Mutating a nanobody against a Haladaptatus DUF7344 protein

A tyrosine on one helix of the target, touched by both CDR1 and CDR2 of the starting nanobody, is the landmark of this mostly helical site. The target is a DUF7344 domain-containing protein from Haladaptatus, possibly a single domain of it. All structures and changes in binding described here are computed, and none has been tested by experiment.

Target sequence: MDCEPTNTSQRADSSPSPNLSLDTIFDTLSHSYRRLILSYLSQTENDLATIDDLVTVISKHESETETRMQCTQDDTVRVALQHNHLPKLDDAGVIEFDTRSETIRYWSHPKMEKYLSIIET

Starting nanobody: QVQLQESGGGLVQAGGSLRLSCTTSGFTSSILSLSWFRQAPGEEREFVGRIDAVFGPTRYADSVKGRFTISRDNAKNTFYLQMNSLKTEDTAVYYCAARRYYSIALYWGQGTQVTVSS

Co-folded model of the target and the binder:
Amino acid sequence: MDCEPTNTSQRADSSPSPNLSLDTIFDTLSHSYRRLILSYLSQTENDLATIDDLVTVISKHESETETRMQCTQDDTVRVALQHNHLPKLDDAGVIEFDTRSETIRYWSHPKMEKYLSIIET
Amino acid sequence: QVQLQESGGGLVQAGGSLRLSCTTSGFTSSILSLSWFRQAPGEEREFVGRIDAVFGPTRYADSVKGRFTISRDNAKNTFYLQMNSLKTEDTAVYYCAARRYYSIALYWGQGTQVTVSS
Repeated sequence: MDCEPTNTSQRADSSPSPNLSLDTIFDTLSHSYRRLILSYLSQTENDLATIDDLVTVISKHESETETRMQCTQDDTVRVALQHNHLPKLDDAGVIEFDTRSETIRYWSHPKMEKYLSIIET
Repeated sequence: QVQLQESGGGLVQAGGSLRLSCTTSGFTSSILSLSWFRQAPGEEREFVGRIDAVFGPTRYADSVKGRFTISRDNAKNTFYLQMNSLKTEDTAVYYCAARRYYSIALYWGQGTQVTVSS
């Protein structure tokens, strides 16, 4: 009696920006961690990574730069990914983040990748 | 800025071995990955393999698996492609290409010719 089917078309209408706007693209690419994450994911063989992979990539890159920024501890990077960067990428539709398995699936978008290649030149 | 220079190409008999080098200059910490490609005359550039700066060798094309090995020497800022059991089908210009952090653009070397004679 209280079982009401949810209209899947209404849920699809609330999905992250399937038609990526320029505002969404520029907001997504406005932080170096998100650009680094997308750069890494775009070269993975199966479009898959774990959060541990991303923490390792970010932390090692920061520790190896000669310009020396304050080295961020792995736990601080992990928190930033879990609570800020991965949700934002997921909302933009460029990843799917499974918080239980801590697995990231990359969904390439030609427009996003075009702007990623332009902005960093 | 990153600059790439391939070397070590040449003529080799089928069944032989050859090692290519890709010397990088600039800040090596800015390289996310290095890939090898090859192009035979009249064909499109074909992926050969890739090494990640963080995770090491991650992928080889099926046509070269078990025969080719990519490695890195950080002290020399050099990446290698070890090619064993060479076939005439491996004849091509070989290119190294780097991907920097924060970008998906590839930066290419000028290429080195490998010719495998029967």

Numbering is sequential along each chain, without an antibody scheme. Initially, binder Leu32 and Phe55 lie against that tyrosine, Tyr40, while binder Ser33 and Asp52 hydrogen-bond to target Gln43. In CDR3, Tyr101 and Tyr102 meet target Leu36 and His61, and Ile104 rests on the target helix carrying Leu116. Each step mutates the parent, meaning the best design so far, and is compared with it.

1. With R99Q and R100G in CDR3, predicted affinity increases. Binder Arg99 hydrogen-bonds to target Ser42, whereas Gln99 bonds to the backbone of target Ser39. Binder Arg100 only grazes Ser39, and the glycine makes no lasting contact. Elsewhere, the backbone of binder Ala53 gains a bond to target Lys60, though binder Arg72 also nears that like charge, and binder Leu32 and Val54 lose some packing. The new bonds or a more flexible loop may help. Both mutations are carried forward, their contributions unseparated.

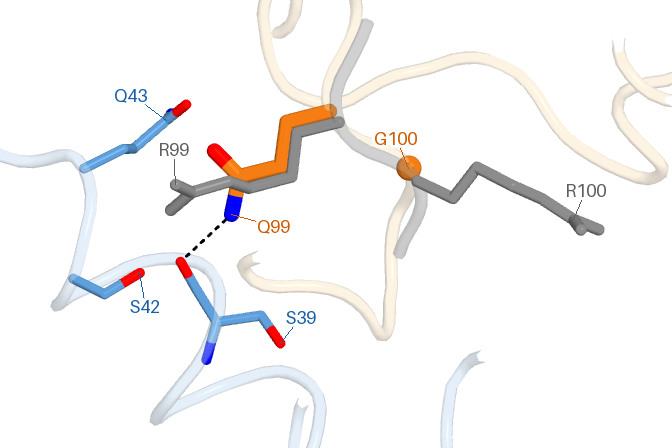
R99Q and R100G near target Ser39, Ser42 and Gln43, with old side chains gray, new ones orange and target residues blue. In every panel, a dashed line is a polar contact in that particular model; a bond that most other predictions lack is treated as absent in the text.

2. Y102R and S103A sharply decrease predicted affinity. In the parent, Tyr102 lies against target Ser32, Arg35, Leu36 and His61 and hydrogen-bonds to the histidine, while Ser103 touches target Glu120 and bonds through its backbone to target Ser39. The variant cannot be placed reliably, so repulsion between the new arginine and target Arg35 is only a possibility. The parent stays.

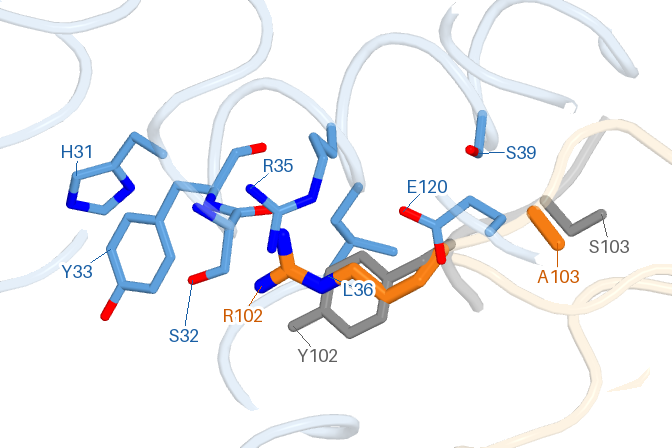
Y102R and S103A laid onto the parent's pose, near target Arg35, Leu36, Ser39 and Glu120.

3. S29L and I104E bring a large decrease in predicted affinity and are dropped. Binder Ser29 only skims the target, but Ile104 sits against target Ser42, Glu113 and Leu116. No dependable pose emerges. A glutamate here would plausibly give up hydrophobic packing and face the like charge of Glu113.

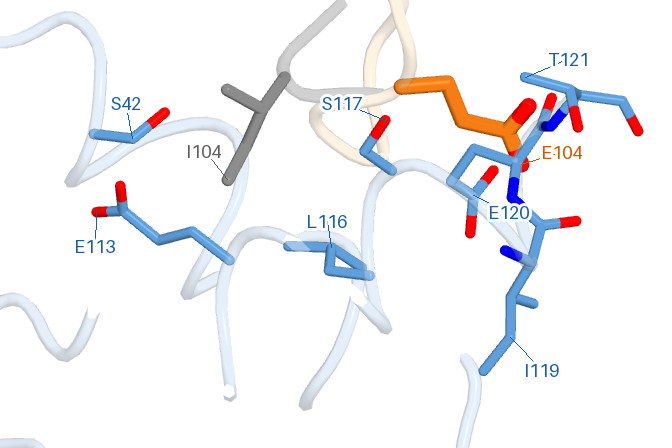
I104E superimposed on the parent's pose, with target Ser42, Glu113, Leu116 and Glu120.

4. After S29N and Y102N, predicted affinity decreases steeply, and the parent stands. Asparagine at binder position 102 would put a polar amide beside target Leu36, perhaps shedding water without finding a good partner. That is conjecture, since the binding mode is uncertain and position 29 changes too.

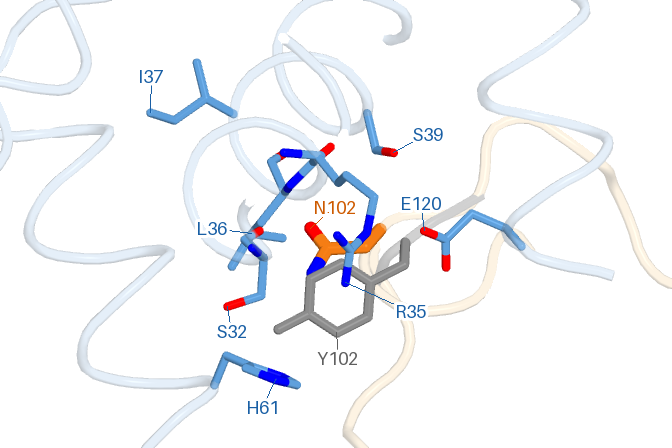
Y102N laid onto the parent's pose, among target Ser32, Arg35, Leu36 and His61.

5. S33L in CDR1 is paired with S103R in CDR3, and predicted affinity decreases greatly. Leucine cannot reproduce the hydrogen bond from binder Ser33 to target Gln43, and arginine may be too long for the space by target Ser39, despite the opposite charge of nearby Glu120. The modeled complex is too uncertain to confirm either idea, and neither mutation is kept.

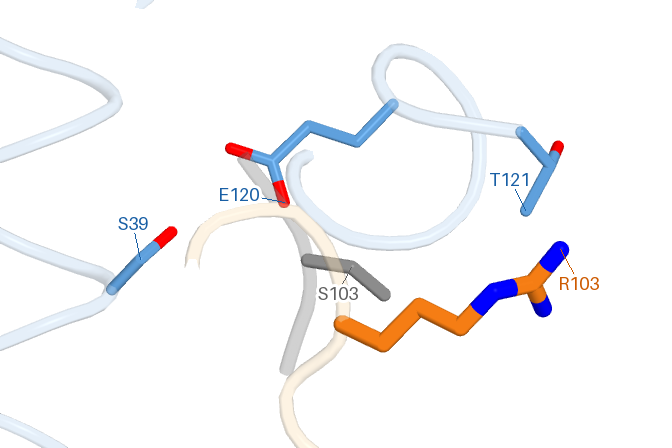
S103R beside target Ser39, Glu120 and Thr121.

6. The CDR2 mutations A53V and F55Y strongly decrease predicted affinity and are discarded. The parent's Phe55 nestles among target Tyr40, Asp53, Thr56 and Val57, and its Ala53 backbone bonds to target Lys60. An added hydroxyl could crowd the ring's site, or valine could distort the loop, but the variant gives no reliable geometry to judge by.

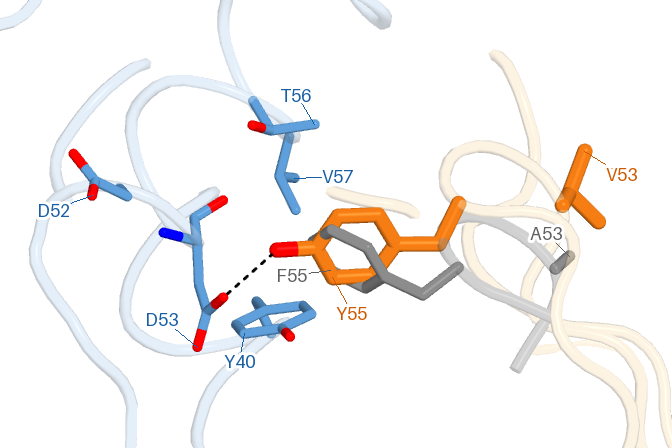
F55Y and A53V with target Tyr40, Asp53, Thr56 and Val57.

7. With L32F and Y102G, predicted affinity again decreases sharply. Binder Leu32 fits against target Ser39 and Tyr40, where phenylalanine may be too bulky, while glycine removes the side chain with which binder Tyr102 reaches target His61. The pose is unresolved, and the loss cannot be assigned to either mutation. The parent remains.

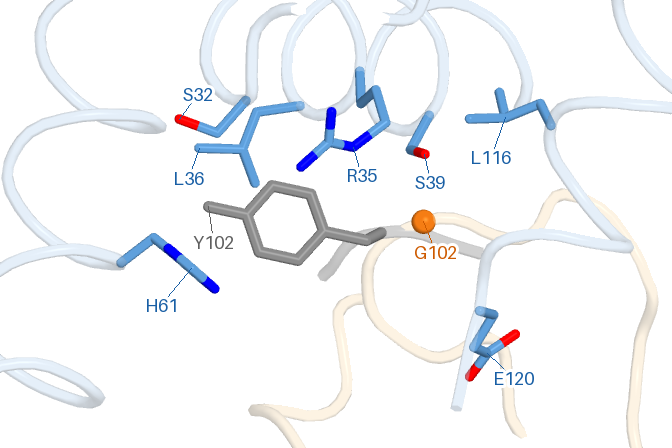
Y102G near target Ser32, Arg35, Leu36, Ser39 and His61.

8. S30R and R59Q decrease predicted affinity by a wide margin and are not retained. Binder Ser30 hydrogen-bonds to target Glu64 through both backbone and side chain, and binder Arg59 lies against target Glu45. The variant has no trustworthy placement. Arginine may be unable to copy the serine's close geometry, and glutamine removes a positive charge beside an acid.

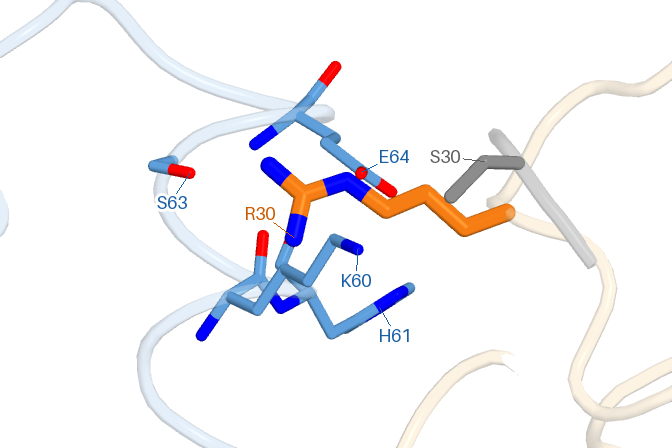
S30R overlaid on the parent's pose, near target Lys60, His61 and Glu64.

9. Y101F and Y102V produce a large decrease in predicted affinity, leaving the parent in place. Binder Phe101 keeps the tyrosine's contacts with target Leu36 and His61. Val102, however, touches only target Glu120, giving up the old packing and the bond to His61, and binder Val54 parts from target Val57. The contacts make the new valine the likelier cause.

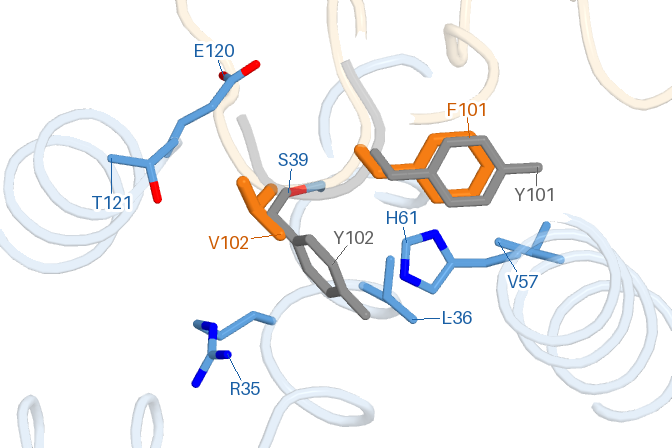
Y101F and Y102V with target Arg35, Leu36, His61 and Glu120.

10. When A53D is combined with I104Y, predicted affinity decreases heavily, and both are dropped. Aspartate might seem a match for target Lys60, but no convincing pose supports a salt bridge. Tyrosine may be too large for the place binder Ile104 occupies against target Glu113 and Leu116.

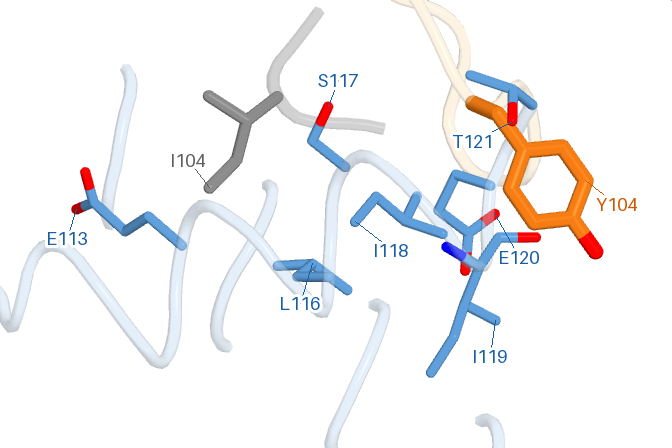
I104Y laid onto the parent's pose, beside target Glu113, Leu116, Ser117 and Glu120.

11. S33R and Q99H greatly decrease predicted affinity, so the parent is unchanged. Both replace neutral hydrogen-bonding residues: binder Ser33 pairs with target Gln43, and binder Gln99 with the backbone of target Ser39. The variant's orientation is uncertain, but a long arginine and a rigid imidazole could well miss those partners.

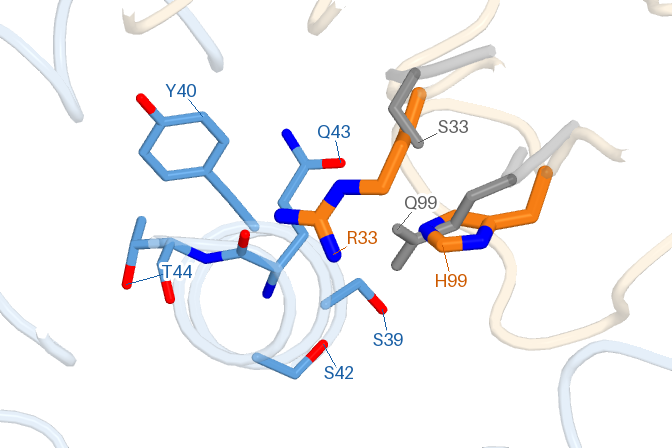
S33R and Q99H superimposed on the parent's pose, near target Ser39, Tyr40, Ser42 and Gln43.

12. Y102L and S103T leave predicted affinity essentially unchanged. Binder Leu102 still meets target Ser32, Leu36 and His61 and adds Thr121, but loses Arg35 and the hydrogen bond to His61. Binder Thr103 keeps the backbone bond to target Ser39 and also bonds to the backbone of target Leu116 and Ile119. Binder Tyr101 and Ile104 gain contact with Ser39, while Val54 leaves target Val57. Gains and losses seem to cancel, and the parent is retained.

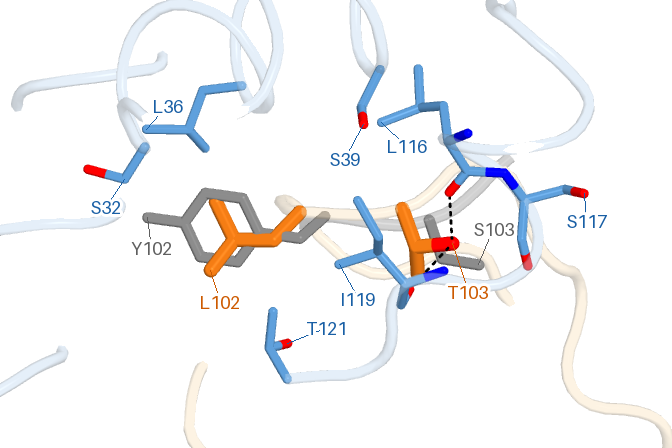
Y102L and S103T among target Ser32, Leu36, Ser39, Leu116 and Ile119.

13. Y102L returns with Y107V, and predicted affinity decreases steeply, with no settled pose. Binder Tyr107 merely brushes target Glu120, so its contacts do not explain the loss. Since the leucine is tolerated in step 12, either Tyr107 helps shape CDR3 or Thr103 compensates there for a cost of Leu102; both are inferences. Neither mutation is kept.

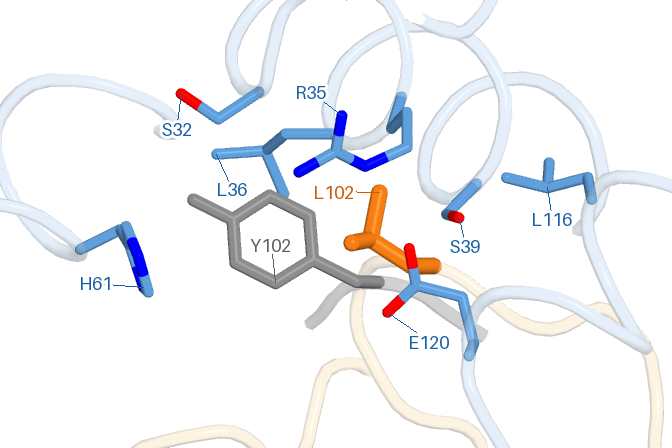
Y102L overlaid on the parent's pose, with target Ser32, Arg35, Leu36 and His61.

14. With Y101F and Y102G, predicted affinity increases, and both enter the parent. Binder Phe101 now reaches target Val57 as well as Leu36 and His61. Gly102 gives up the tyrosine's contacts, but its backbone bonds to target Ser39 as that of binder Ser103 lets go. Binder Ile104 also meets Ser39, and Val54 shifts from target Val57 to Lys60. This variant differs from that of step 9 only at position 102, so beside Phe101 glycine is much preferred to valine, probably because it lets the loop settle against the helix. In hindsight, the loss in step 7 may reflect L32F, or a dependence of Gly102 on Phe101.

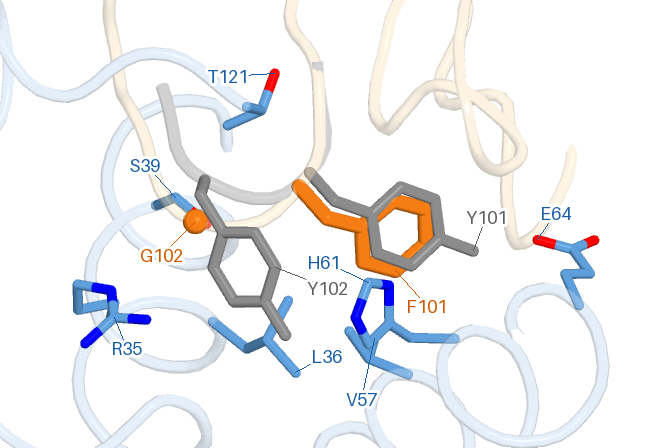
Y101F and Y102G with target Leu36, Ser39, Val57 and His61.

15. G100R and G102V sharply decrease predicted affinity, and the glycines stay. Binder Gly100 hardly reaches target Thr121, whereas Gly102 supplies the backbone bond to target Ser39. Although the variant has no reliable pose, the result agrees with step 9 in suggesting that a β-branched residue fits poorly at 102. The restored arginine may contribute as well.

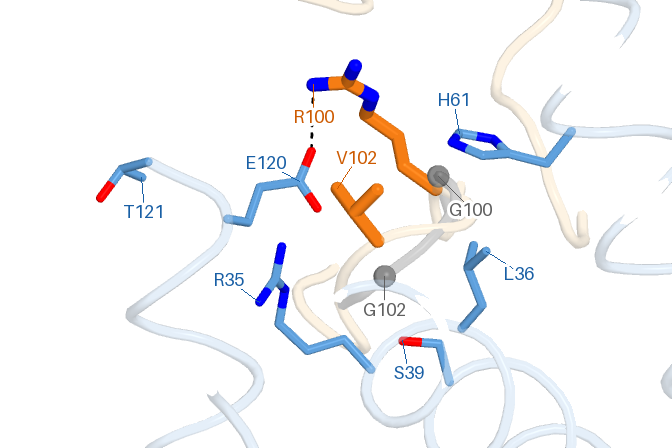
G100R and G102V near target Leu36, Ser39, His61 and Thr121.

16. P57T and S103T increase predicted affinity, and both are kept. Binder Ser103 already bonds to the backbone of target Leu116 and Ile119 in this parent; threonine preserves those bonds and adds packing against target Glu120. Binder position 57 makes no steady contact before or after, though nearby Val54 regains target Val57 and binder Asp52 loses its bond to target Gln43. The extra methyl at 103 is the more direct explanation, but an effect of P57T on CDR2 cannot be excluded.

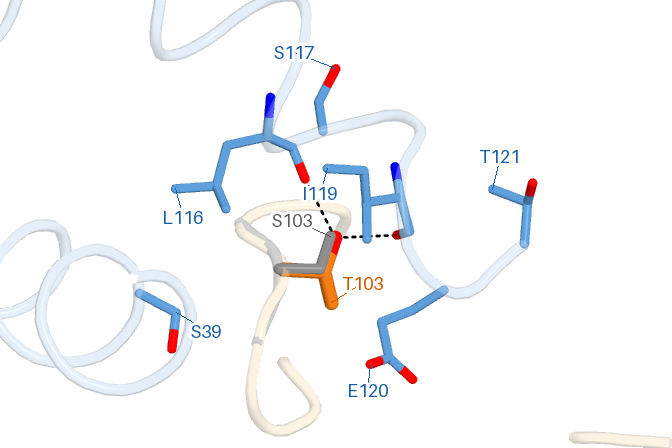
S103T beside target Ser39, Leu116, Ile119 and Glu120.

The best design overall is that of step 16, carrying P57T, R99Q, R100G, Y101F, Y102G and S103T. Its predicted affinity is far above that of the start, and its interface is modeled with moderate confidence.

Final nanobody: QVQLQESGGGLVQAGGSLRLSCTTSGFTSSILSLSWFRQAPGEEREFVGRIDAVFGTTRYADSVKGRFTISRDNAKNTFYLQMNSLKTEDTAVYYCAAQGFGTIALYWGQGTQVTVSS

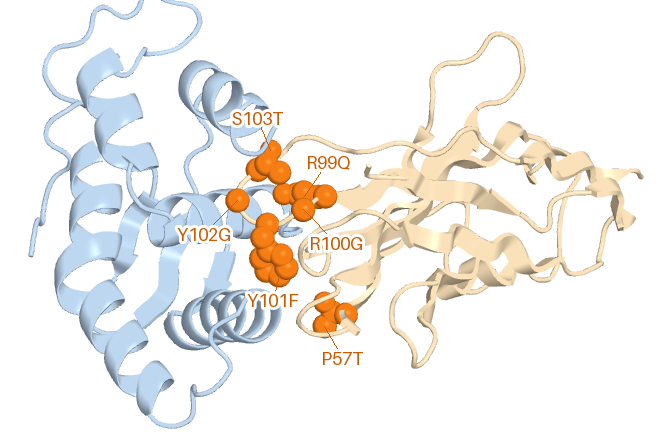
The final complex, with the target pale blue, the binder pale orange and side chains that differ from the start as orange spheres.

Against this target, the predictions favor a CDR3 that combines compact hydrophobic packing with hydrogen bonds involving backbone. Binder Gln99 and Gly102 engage target Ser39, with a glycine at 100 and with Phe101 covering target Leu36, Val57 and His61. A small hydroxyl residue at binder position 103 reaches the backbone of target Leu116 and Ile119, and an aliphatic Ile104 lies along the Leu116 helix. Outside CDR3, the favored designs keep hydrophobic Leu32 and Phe55 against target Tyr40, a small polar Ser30 at target Glu64, and Arg59 beside target Glu45.

The clearest thing to avoid is valine at binder position 102. The predictions also disfavor variants with bulkier residues at 30, 32, 33, 53 or 55, arginine at 102 or 103, and glutamate or tyrosine at 104, although each of these comes with a second mutation and its own cost is inferred. Adding a charge opposite to a nearby target residue brings no predicted gain in these pairs; close fit appears to matter more.